# Fitting a nanobody to an acidic patch on an ArsR regulator

How does a protein grip a surface where negative charges sit among small, partly nonpolar side chains? Carboxylates are costly to pull out of water unless they find a partner, while small side chains offer little area to bury. That is the problem posed by this largely helical site on an ArsR family transcriptional regulator from Methanothrix harundinacea.

The target sequence is: MSDPFRLAILQLLREGELCVCEIMTAFDKPQSSTSHHLSILKRASLVKERKDGKWSRYRLSEGAVIEMMNLARLLTGD

The starting nanobody (VHH) is: QVQLQESGGGLVQPGGSLRLSCAASGTLIRLLALGWYRQAPGKERELVASISTRDRTYYAESVEGRFTISRDNVKNTLYLQMNSLKPEDTAMYYCRDLRRLSWGQGTQVTVSS

Backbone model:
């Protein structure tokens, strides 16, 4: 979890479940790059995928919510 | 403080058109990645259209070819042009900064004969 873009994706997902289209538009990134990073996060069990028609949706896993709370504390406190 | 205010909703007949506006204050709209969402009664809020900071656009399949998202950087306003309106387009419409957690009051669009 050291890649800045993957960290930004995780922080955005604190807002709730988002589709790939929302994530790629929010950061103005191509679908291929966005999907690549999301697959890395999924393999790391930090996000969960739900297929919803044309676009997959992603949400933080339960463990990632805890890690994001701890990471946010470190970034704002440290 | 960034604020977004929706307007332009109303009652229209099927086949009609409306243009929704989303006026931004507290920032320049060209700096935002923005989306239009809608929520019909009893349904989840859904993304209708979005536009990136580099003007890349996305449309939900249900509105593609009928709706156009755009922005006017001089007026600092986001637009949604809605053509060929159908009863199933009836919903509260919201604009949102895709990178921030905030929702306005929305603007109601009602399509009925």
């Amino acid at each position: 979890m050291s890649d800045p873009f993957r960290l930004a994706i995780l922080q955005l997902l604190r807002e709730g479940e988002l589709c790939v289209c929302e994530i790629m538009t929010a950061f103005d990134k191509p679908q291929s790059s966005t999907s690549h990073h999301l697959s890395i996060l999924k393999r790391a069990s930090l996000v969960k995928e739900r297929k919803d028609g044309k676009w997959s949706r992603y949400r933080l896993s339960e463990g990632a919510v805890i890690e994001m709370m701890n990471l946010a504390r470190l970034l704002t406190g440290d | 403080q960034v604020q977004l205010q929706e307007s332009g909703g109303g009652l229209v007949q099927p086949g009609g058109s409306l243009r929704l506006s989303c006026a931004a204050s507290g920032t320049l709209i060209r700096l935002l990645a923005l989306g239009w969402y809608r929520q019909a009664p009893g349904k989840e809020r859904e993304l209708v259209a979005s536009i990136s900071t580099r003007d890349r656009t996305y449309y939900a399949e249900s509105v593609e070819g009928r709706f156009t998202i755009s922005r006017d950087n001089v007026k600092n306003t986001l637009y949604l042009q809605m053509n060929s309106l159908k009863p199933e387009d009836t919903a509260m419409y919201y604009c949102r900064d895709l990178r921030r957690l905030s929702w306005g009051q929305g603007t109601q669009v009602t399509v009925s004969s």

All structures and binding outcomes here are computed by a structure prediction model rather than measured. Residues are numbered sequentially along each chain, without an antibody numbering scheme. Every edit is made to the nanobody, and each design builds on the best so far, called the incumbent.

## CDR2 and the surface around target Thr25

Q: What happens when Ser50 changes to Leu in CDR2, the second binding loop?

A: The predicted effect is strongly positive. Ser50 hydrogen bonds to target Thr25 and rests against it. Leucine gives up that bond but spreads across target Cys21, Glu22 and Thr25, and the broader nonpolar coverage probably more than repays the loss. This design becomes the incumbent.

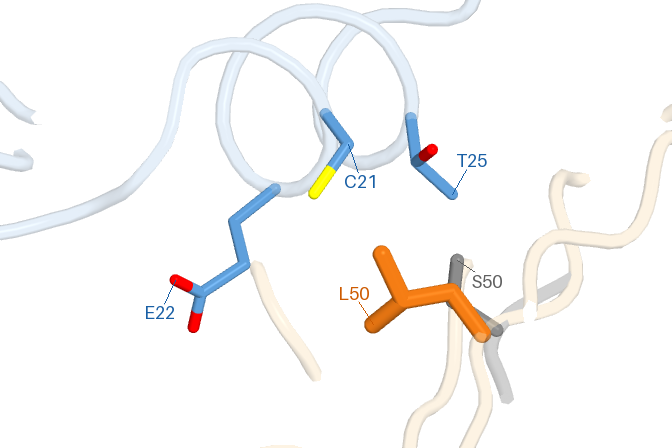
Ser50 to Leu beside target Cys21, Glu22 and Thr25, with the old side chain in gray, the new one in orange and the target residues in blue. Only one of the repeated predictions is pictured each time, with dashes for its possible hydrogen bonds; the description keeps to bonds found in a majority of the models.

Q: What does Tyr58 to Gln do, farther along CDR2?

A: The predicted effect is neutral, so Tyr58 stays. Its ring lies against target Met24 and Thr25, whereas glutamine only grazes those residues and target Trp55. The ring's contacts here seem to contribute little.

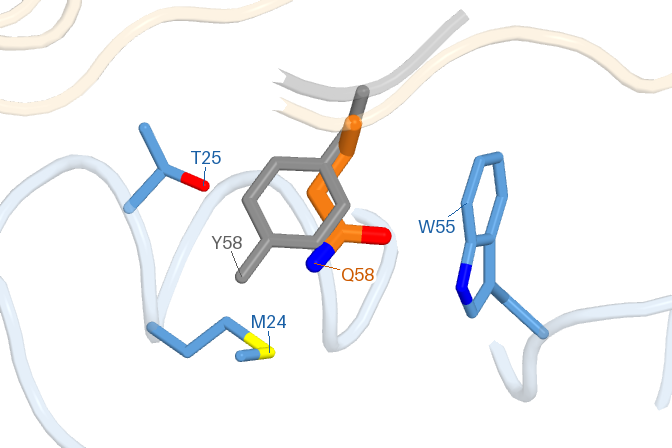
Tyr58 to Gln, with target Met24, Thr25 and Trp55.

## CDR3 and its neighbors along the target helices

Q: How does the complex respond to Arg96 to Lys with Leu101 to Gly, both in CDR3?

A: The pair is predicted to stabilize the complex, and both edits carry forward. Lys96 keeps the salt bridge that arginine makes with target Glu15. Leu101 presses against that same glutamate, while glycine hardly reaches it. Removing a greasy neighbor from a charged group may help, but this design cannot separate the edits.

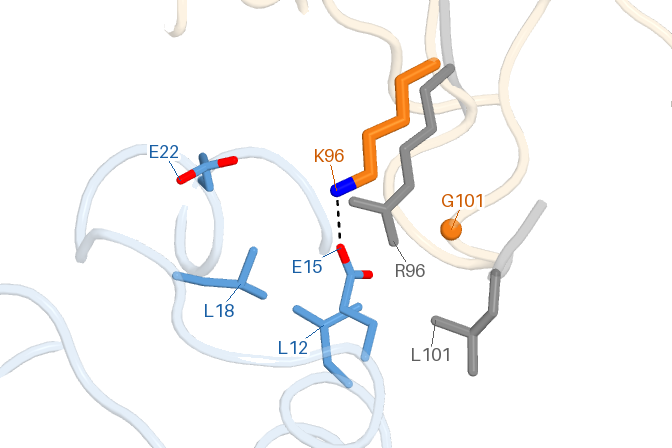
Arg96 to Lys and Leu101 to Gly, with target Leu12, Glu15, Leu18 and Glu22.

Q: What about Leu98 to Ile together with Arg99 to Tyr?

A: This design is expected to be a much weaker binder than the incumbent. Ile98 still meets target Thr25 and Ala26. Tyr99 retains arginine's contact with target Phe27 but loses Ala26, and binder Ala33 picks up target Thr25. These modest shifts do not readily explain so large a drop.

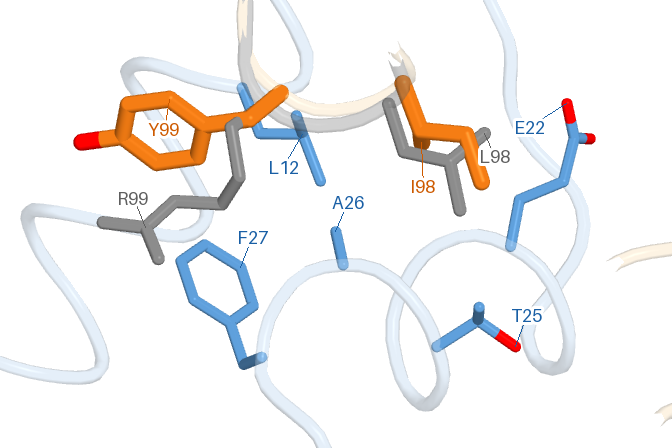
Leu98 to Ile and Arg99 to Tyr, with target Leu12, Glu22, Thr25, Ala26 and Phe27.

Q: Back in CDR2, what comes of Leu50 to Gln?

A: The predicted effect is negative. Glutamine hydrogen bonds to target Thr25 and the backbone of Cys21, and binder Tyr58 gains a hydrogen bond to target Trp55. However, leucine's packing against target Cys21 and Glu22 disappears. The new bonds may merely replace bonds to water, leaving the lost packing uncompensated.

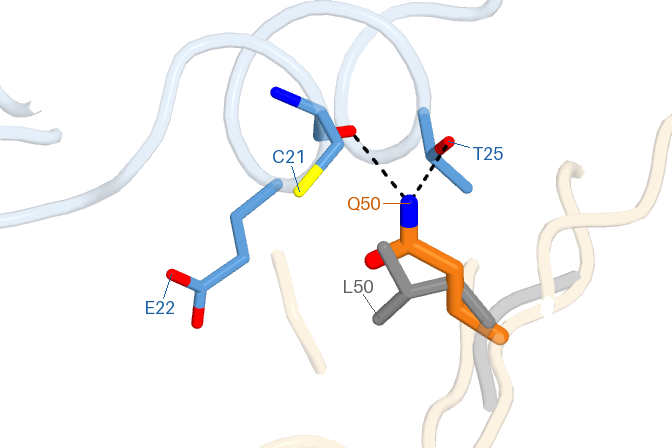
Leu50 to Gln, with target Cys21, Glu22 and Thr25.

Q: What follows from Ala33 to Asp in CDR1, combined with Ser52 to Gly in CDR2?

A: The edits are predicted to destabilize the complex severely. In the incumbent, Ala33 sits against target Ala26, while Ser52 touches target Thr25 and hydrogen bonds to Asp28. The variant has no reliable placement, so its contacts are unknown. An added carboxylate near an acidic surface is a plausible cause, though Ser52's side chain is lost too.

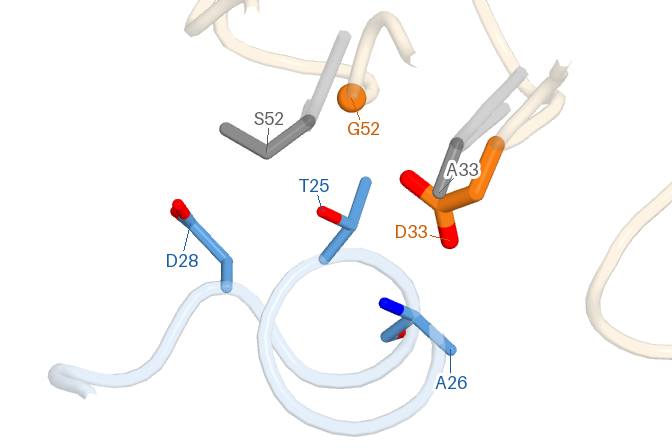
Ala33 to Asp and Ser52 to Gly, with target Thr25, Ala26 and Asp28.

Q: How does Arg99 to Ile fare on its own?

A: Predicted binding is essentially unchanged, and the incumbent stays. Isoleucine covers target Ala26 and Phe27 just as arginine does, suggesting that this position works through its hydrocarbon portion and can do without the charge.

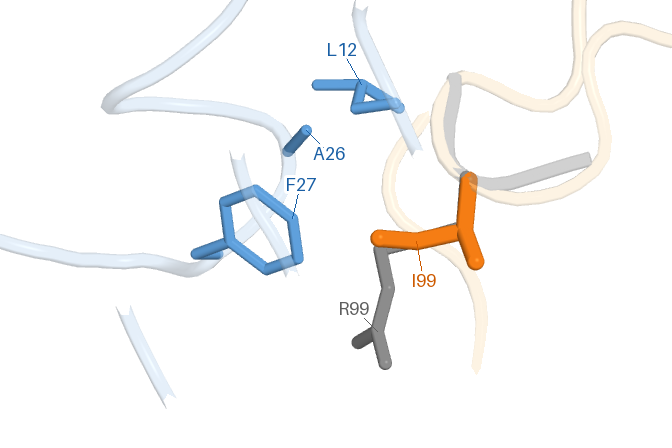
Arg99 to Ile, with target Leu12, Ala26 and Phe27.

Q: What is the effect of Arg54 to Gly plus Leu98 to Phe?

A: A far weaker binder is expected. Arg54's salt bridge and packing with target Asp28 give way to a backbone hydrogen bond. Phe98 keeps target Ala26 but trades Thr25 for Glu22. Meanwhile, binder Arg99 loses target Ala26 and binder Ala33 gains target Thr25. The missing arginine, the bulky ring or both could be responsible.

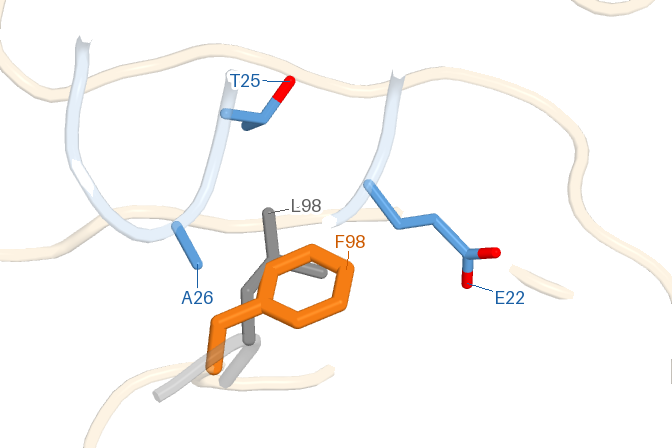
Leu98 to Phe, with target Glu22, Thr25 and Ala26.

## The target stretch from Cys21 to Asp28

Q: What does the reversal, Leu50 to Ser, do in the current incumbent?

A: It is predicted to destabilize the complex. Serine recovers its hydrogen bond to target Thr25 but surrenders leucine's contacts with Cys21 and Glu22. As with glutamine, polar bonding appears to be worth less here than nonpolar coverage.

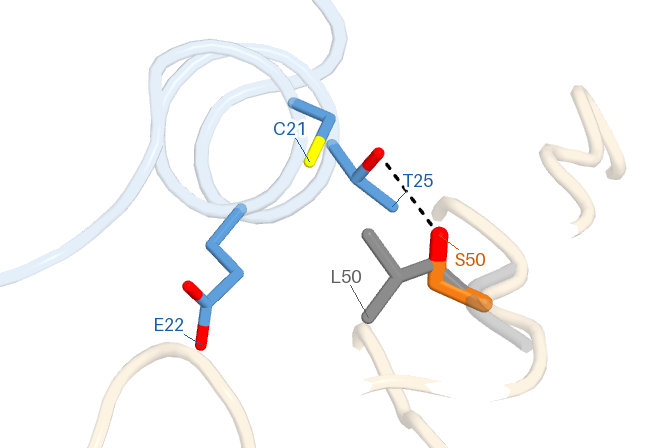
Leu50 to Ser, with target Cys21, Glu22 and Thr25.

Q: What happens with Ser52 to Gly alone?

A: The predicted effect is neutral, and Ser52 is retained. Glycine loses the hydrogen bond to target Asp28 and only brushes Thr25, but binder Thr53 now bonds to Asp28, perhaps compensating. This points to Asp33, alone or in combination, as the source of the earlier pair's loss.

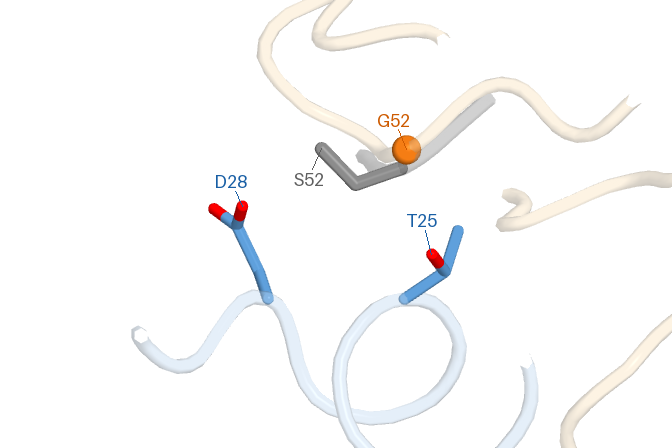
Ser52 to Gly, with target Thr25 and Asp28.

Q: How do Ala33 to Leu and Leu98 to Asp fare together?

A: Their predicted effect is strongly negative. Both original residues touch target Ala26, with Leu98 also covering Thr25, and the variant cannot be placed with confidence. Leucine might crowd a space suited to alanine, or aspartate might bury a charge without a partner.

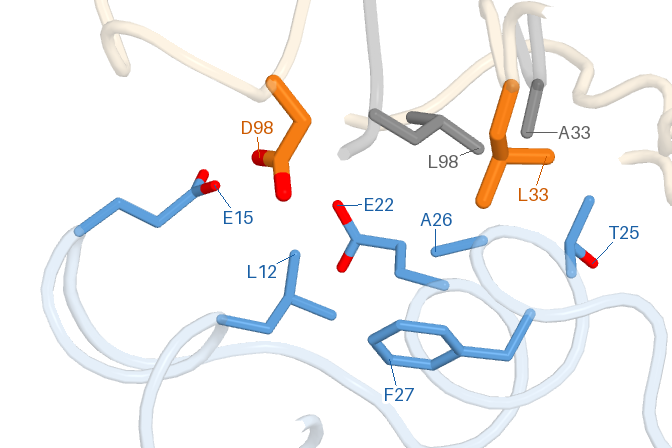
Ala33 to Leu and Leu98 to Asp laid onto the incumbent's pose, with target Leu12, Glu15, Glu22, Thr25, Ala26 and Phe27.

Q: What about Ser52 to Arg with Arg54 to Lys?

A: This design is expected to be a much weaker binder. The incumbent holds target Asp28 through Ser52's hydrogen bond and Arg54's salt bridge, but no trustworthy arrangement emerges for the variant. Extra positive charge near an acid is no guarantee of a gain, and arginine may simply be too long for position 52.

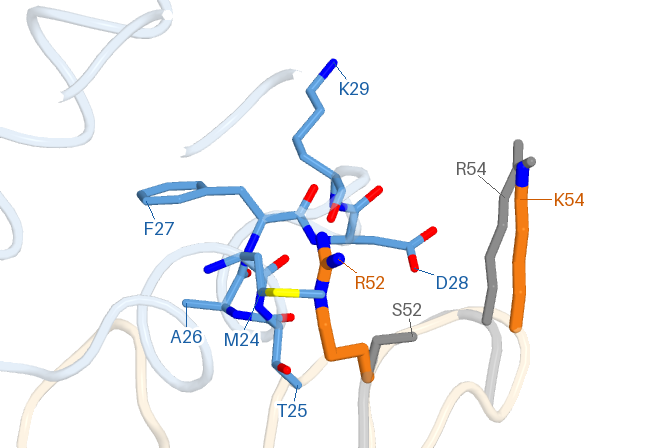
Ser52 to Arg and Arg54 to Lys laid onto the incumbent's pose, with target Met24 through Lys29.

Q: What do Ile51 to Arg and Tyr58 to Phe do as a pair?

A: The complex is predicted to be about as stable as before, and neither edit is kept. Position 51 scarcely reaches target Thr25 with either side chain. Phe58 preserves tyrosine's contact with target Cys21 and adds Trp55, so the hydroxyl looks dispensable.

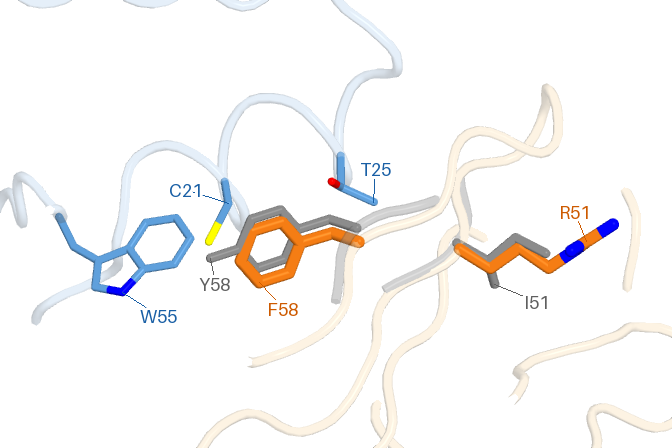
Ile51 to Arg and Tyr58 to Phe, with target Cys21, Thr25 and Trp55.

Q: What if Leu50 to Ser is combined with Leu98 to Gln?

A: Together they are predicted to destabilize the complex greatly. Ser50 again bonds to target Thr25 while losing Cys21 and Glu22. Gln98 keeps target Ala26 but leaves Thr25, which binder Ala33 now touches. The drop exceeds that for Ser50 alone, suggesting that Leu98's nonpolar contact matters as well.

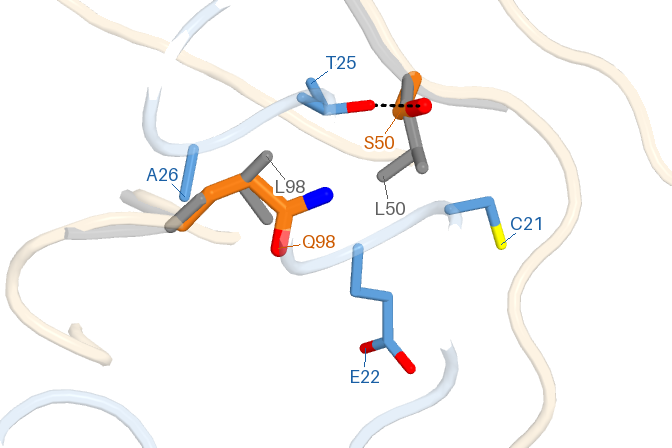
Leu50 to Ser and Leu98 to Gln, with target Cys21, Glu22, Thr25 and Ala26.

Q: How does Leu50 to Phe compare with the incumbent?

A: The predicted effect is negative, and large. Phenylalanine meets target Cys21, Glu22 and Thr25 as leucine does, and binder Leu47 even gains contacts with target Cys19 and Glu22. The contacts alone do not explain the loss. One inference is that a large, flat ring fits this space less well than leucine.

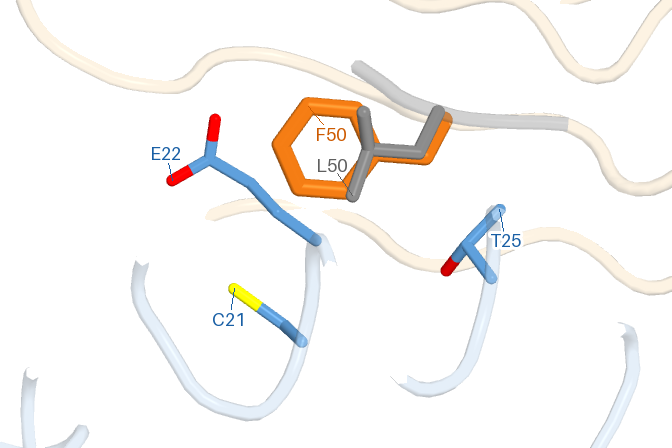
Leu50 to Phe, with target Cys21, Glu22 and Thr25.

## Around target Asp28 and Glu15

Q: What does Arg56 to His change?

A: Expected binding stays about level, so Arg56 remains. Its salt bridge with target Asp28 becomes a hydrogen bond from histidine. That may suffice while binder Arg54 is still available to balance the charge.

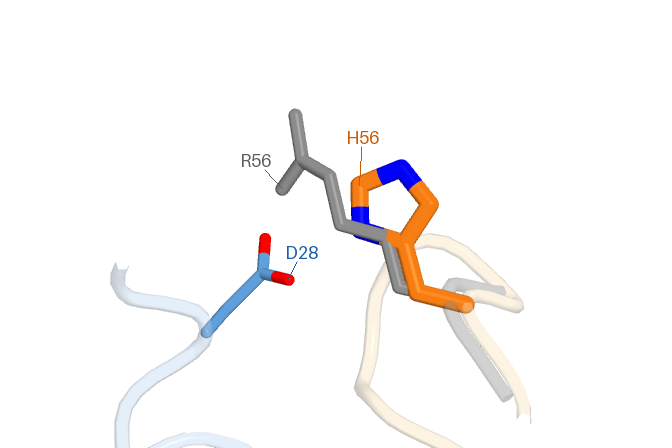
Arg56 to His, with target Asp28.

Q: What happens with Gly101 to Leu, which restores the starting residue?

A: The design is expected to be a weaker binder. Leucine once more leans on target Glu15, which glycine leaves nearly untouched. Because Lys96 is unchanged, this isolates a benefit of Gly101. A possible reason is that leucine hinders the glutamate's access to water or its pairing with lysine.

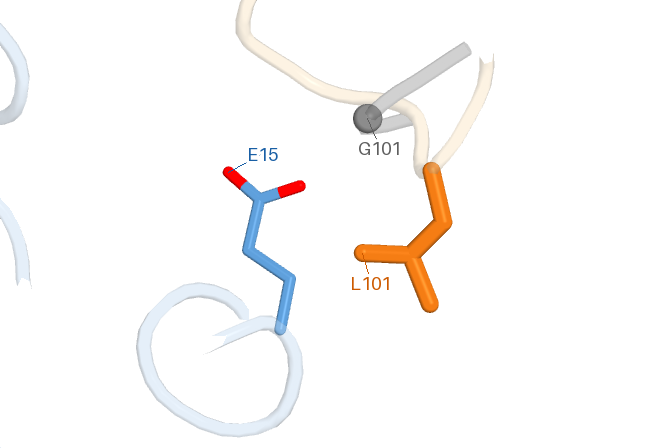
Gly101 to Leu, with target Glu15.

Q: How does Arg54 to Lys fare by itself?

A: Its predicted effect is neutral, and the incumbent stands. Lysine still lies against target Asp28 but forms no salt bridge, so that bridge seems optional with binder Arg56 present. The result also implicates Arg52, alone or in combination, in the earlier loss involving this edit.

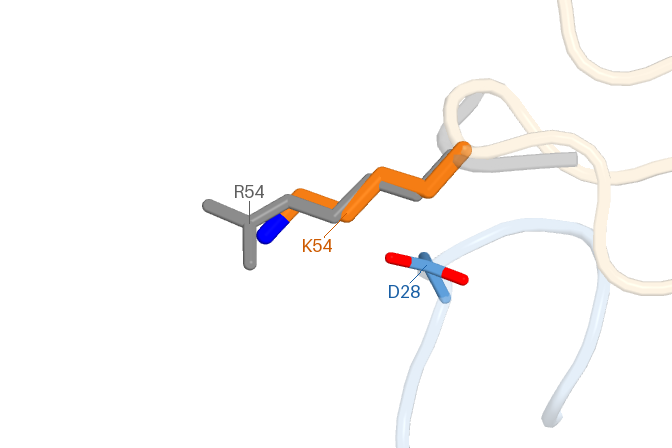
Arg54 to Lys, with target Asp28.

Q: What comes of Ala33 to Gly with Ser52 to Phe?

A: The pair is predicted to destabilize the complex sharply and is not kept. It removes the methyl group facing target Ala26 and replaces the serine beside target Thr25 and Asp28 with a ring. The modelled placement is too uncertain to reveal new contacts. Crowding at position 52 would agree with the arginine design, though Gly33 may contribute.

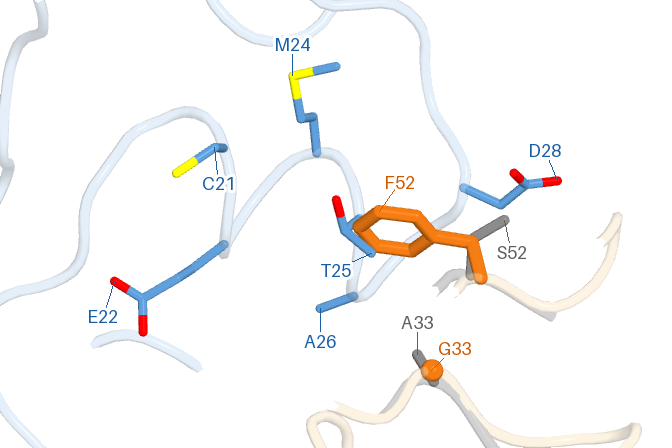
Ala33 to Gly and Ser52 to Phe laid onto the incumbent's pose, with target Cys21, Glu22, Met24, Thr25, Ala26 and Asp28.

## The whole interface

The best design carries Ser50 to Leu, Arg96 to Lys and Leu101 to Gly. It is expected to be a much stronger binder than the starting nanobody, and its interface is predicted with confidence.

Its sequence is: QVQLQESGGGLVQPGGSLRLSCAASGTLIRLLALGWYRQAPGKERELVALISTRDRTYYAESVEGRFTISRDNVKNTLYLQMNSLKPEDTAMYYCKDLRRGSWGQGTQVTVSS

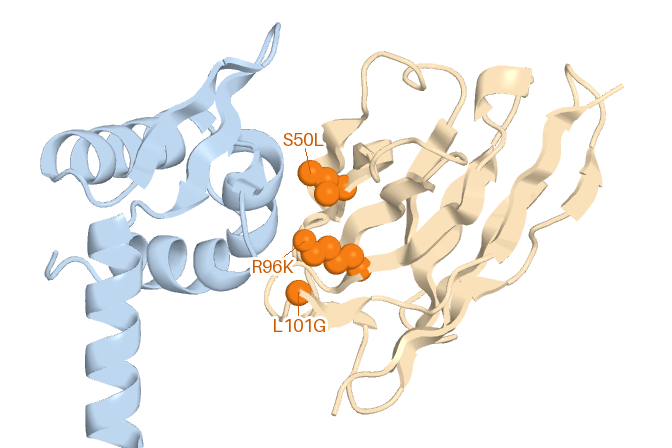
The final complex, with the target in pale blue, the binder in pale orange and side chains that differ from the start as orange spheres.

The predictions most clearly favor a medium-sized aliphatic side chain at binder position 50, over target Cys21, Glu22 and Thr25. Leucine outperforms polar serine and glutamine as well as bulky phenylalanine. They also favor keeping Leu98 and a small Ala33 against target Ala26, although every change at those positions comes paired with another edit.

Around the target's acids, the favored arrangement offers polar partners and room. Target Glu15 pairs with binder Lys96 and fares better beside Gly101 than leucine, while lysine's own advantage over arginine remains unproven. Target Asp28 meets binder Ser52, Arg54 and Arg56, which individually tolerate glycine, lysine and histidine, respectively. In the framework, binder Tyr37 hydrogen bonds to target Glu22 and binder Glu61 forms a salt bridge with target Lys54, though neither is tested. Binder positions 58 and 99 allow some variation.

The predictions argue against bulk at position 52, acidic residues at 33 or 98, and exchanging the nonpolar coverage at position 50 for hydrogen bonds. They favor well-fitted leucines around target Thr25, with positive charges reaching out to the surrounding carboxylates.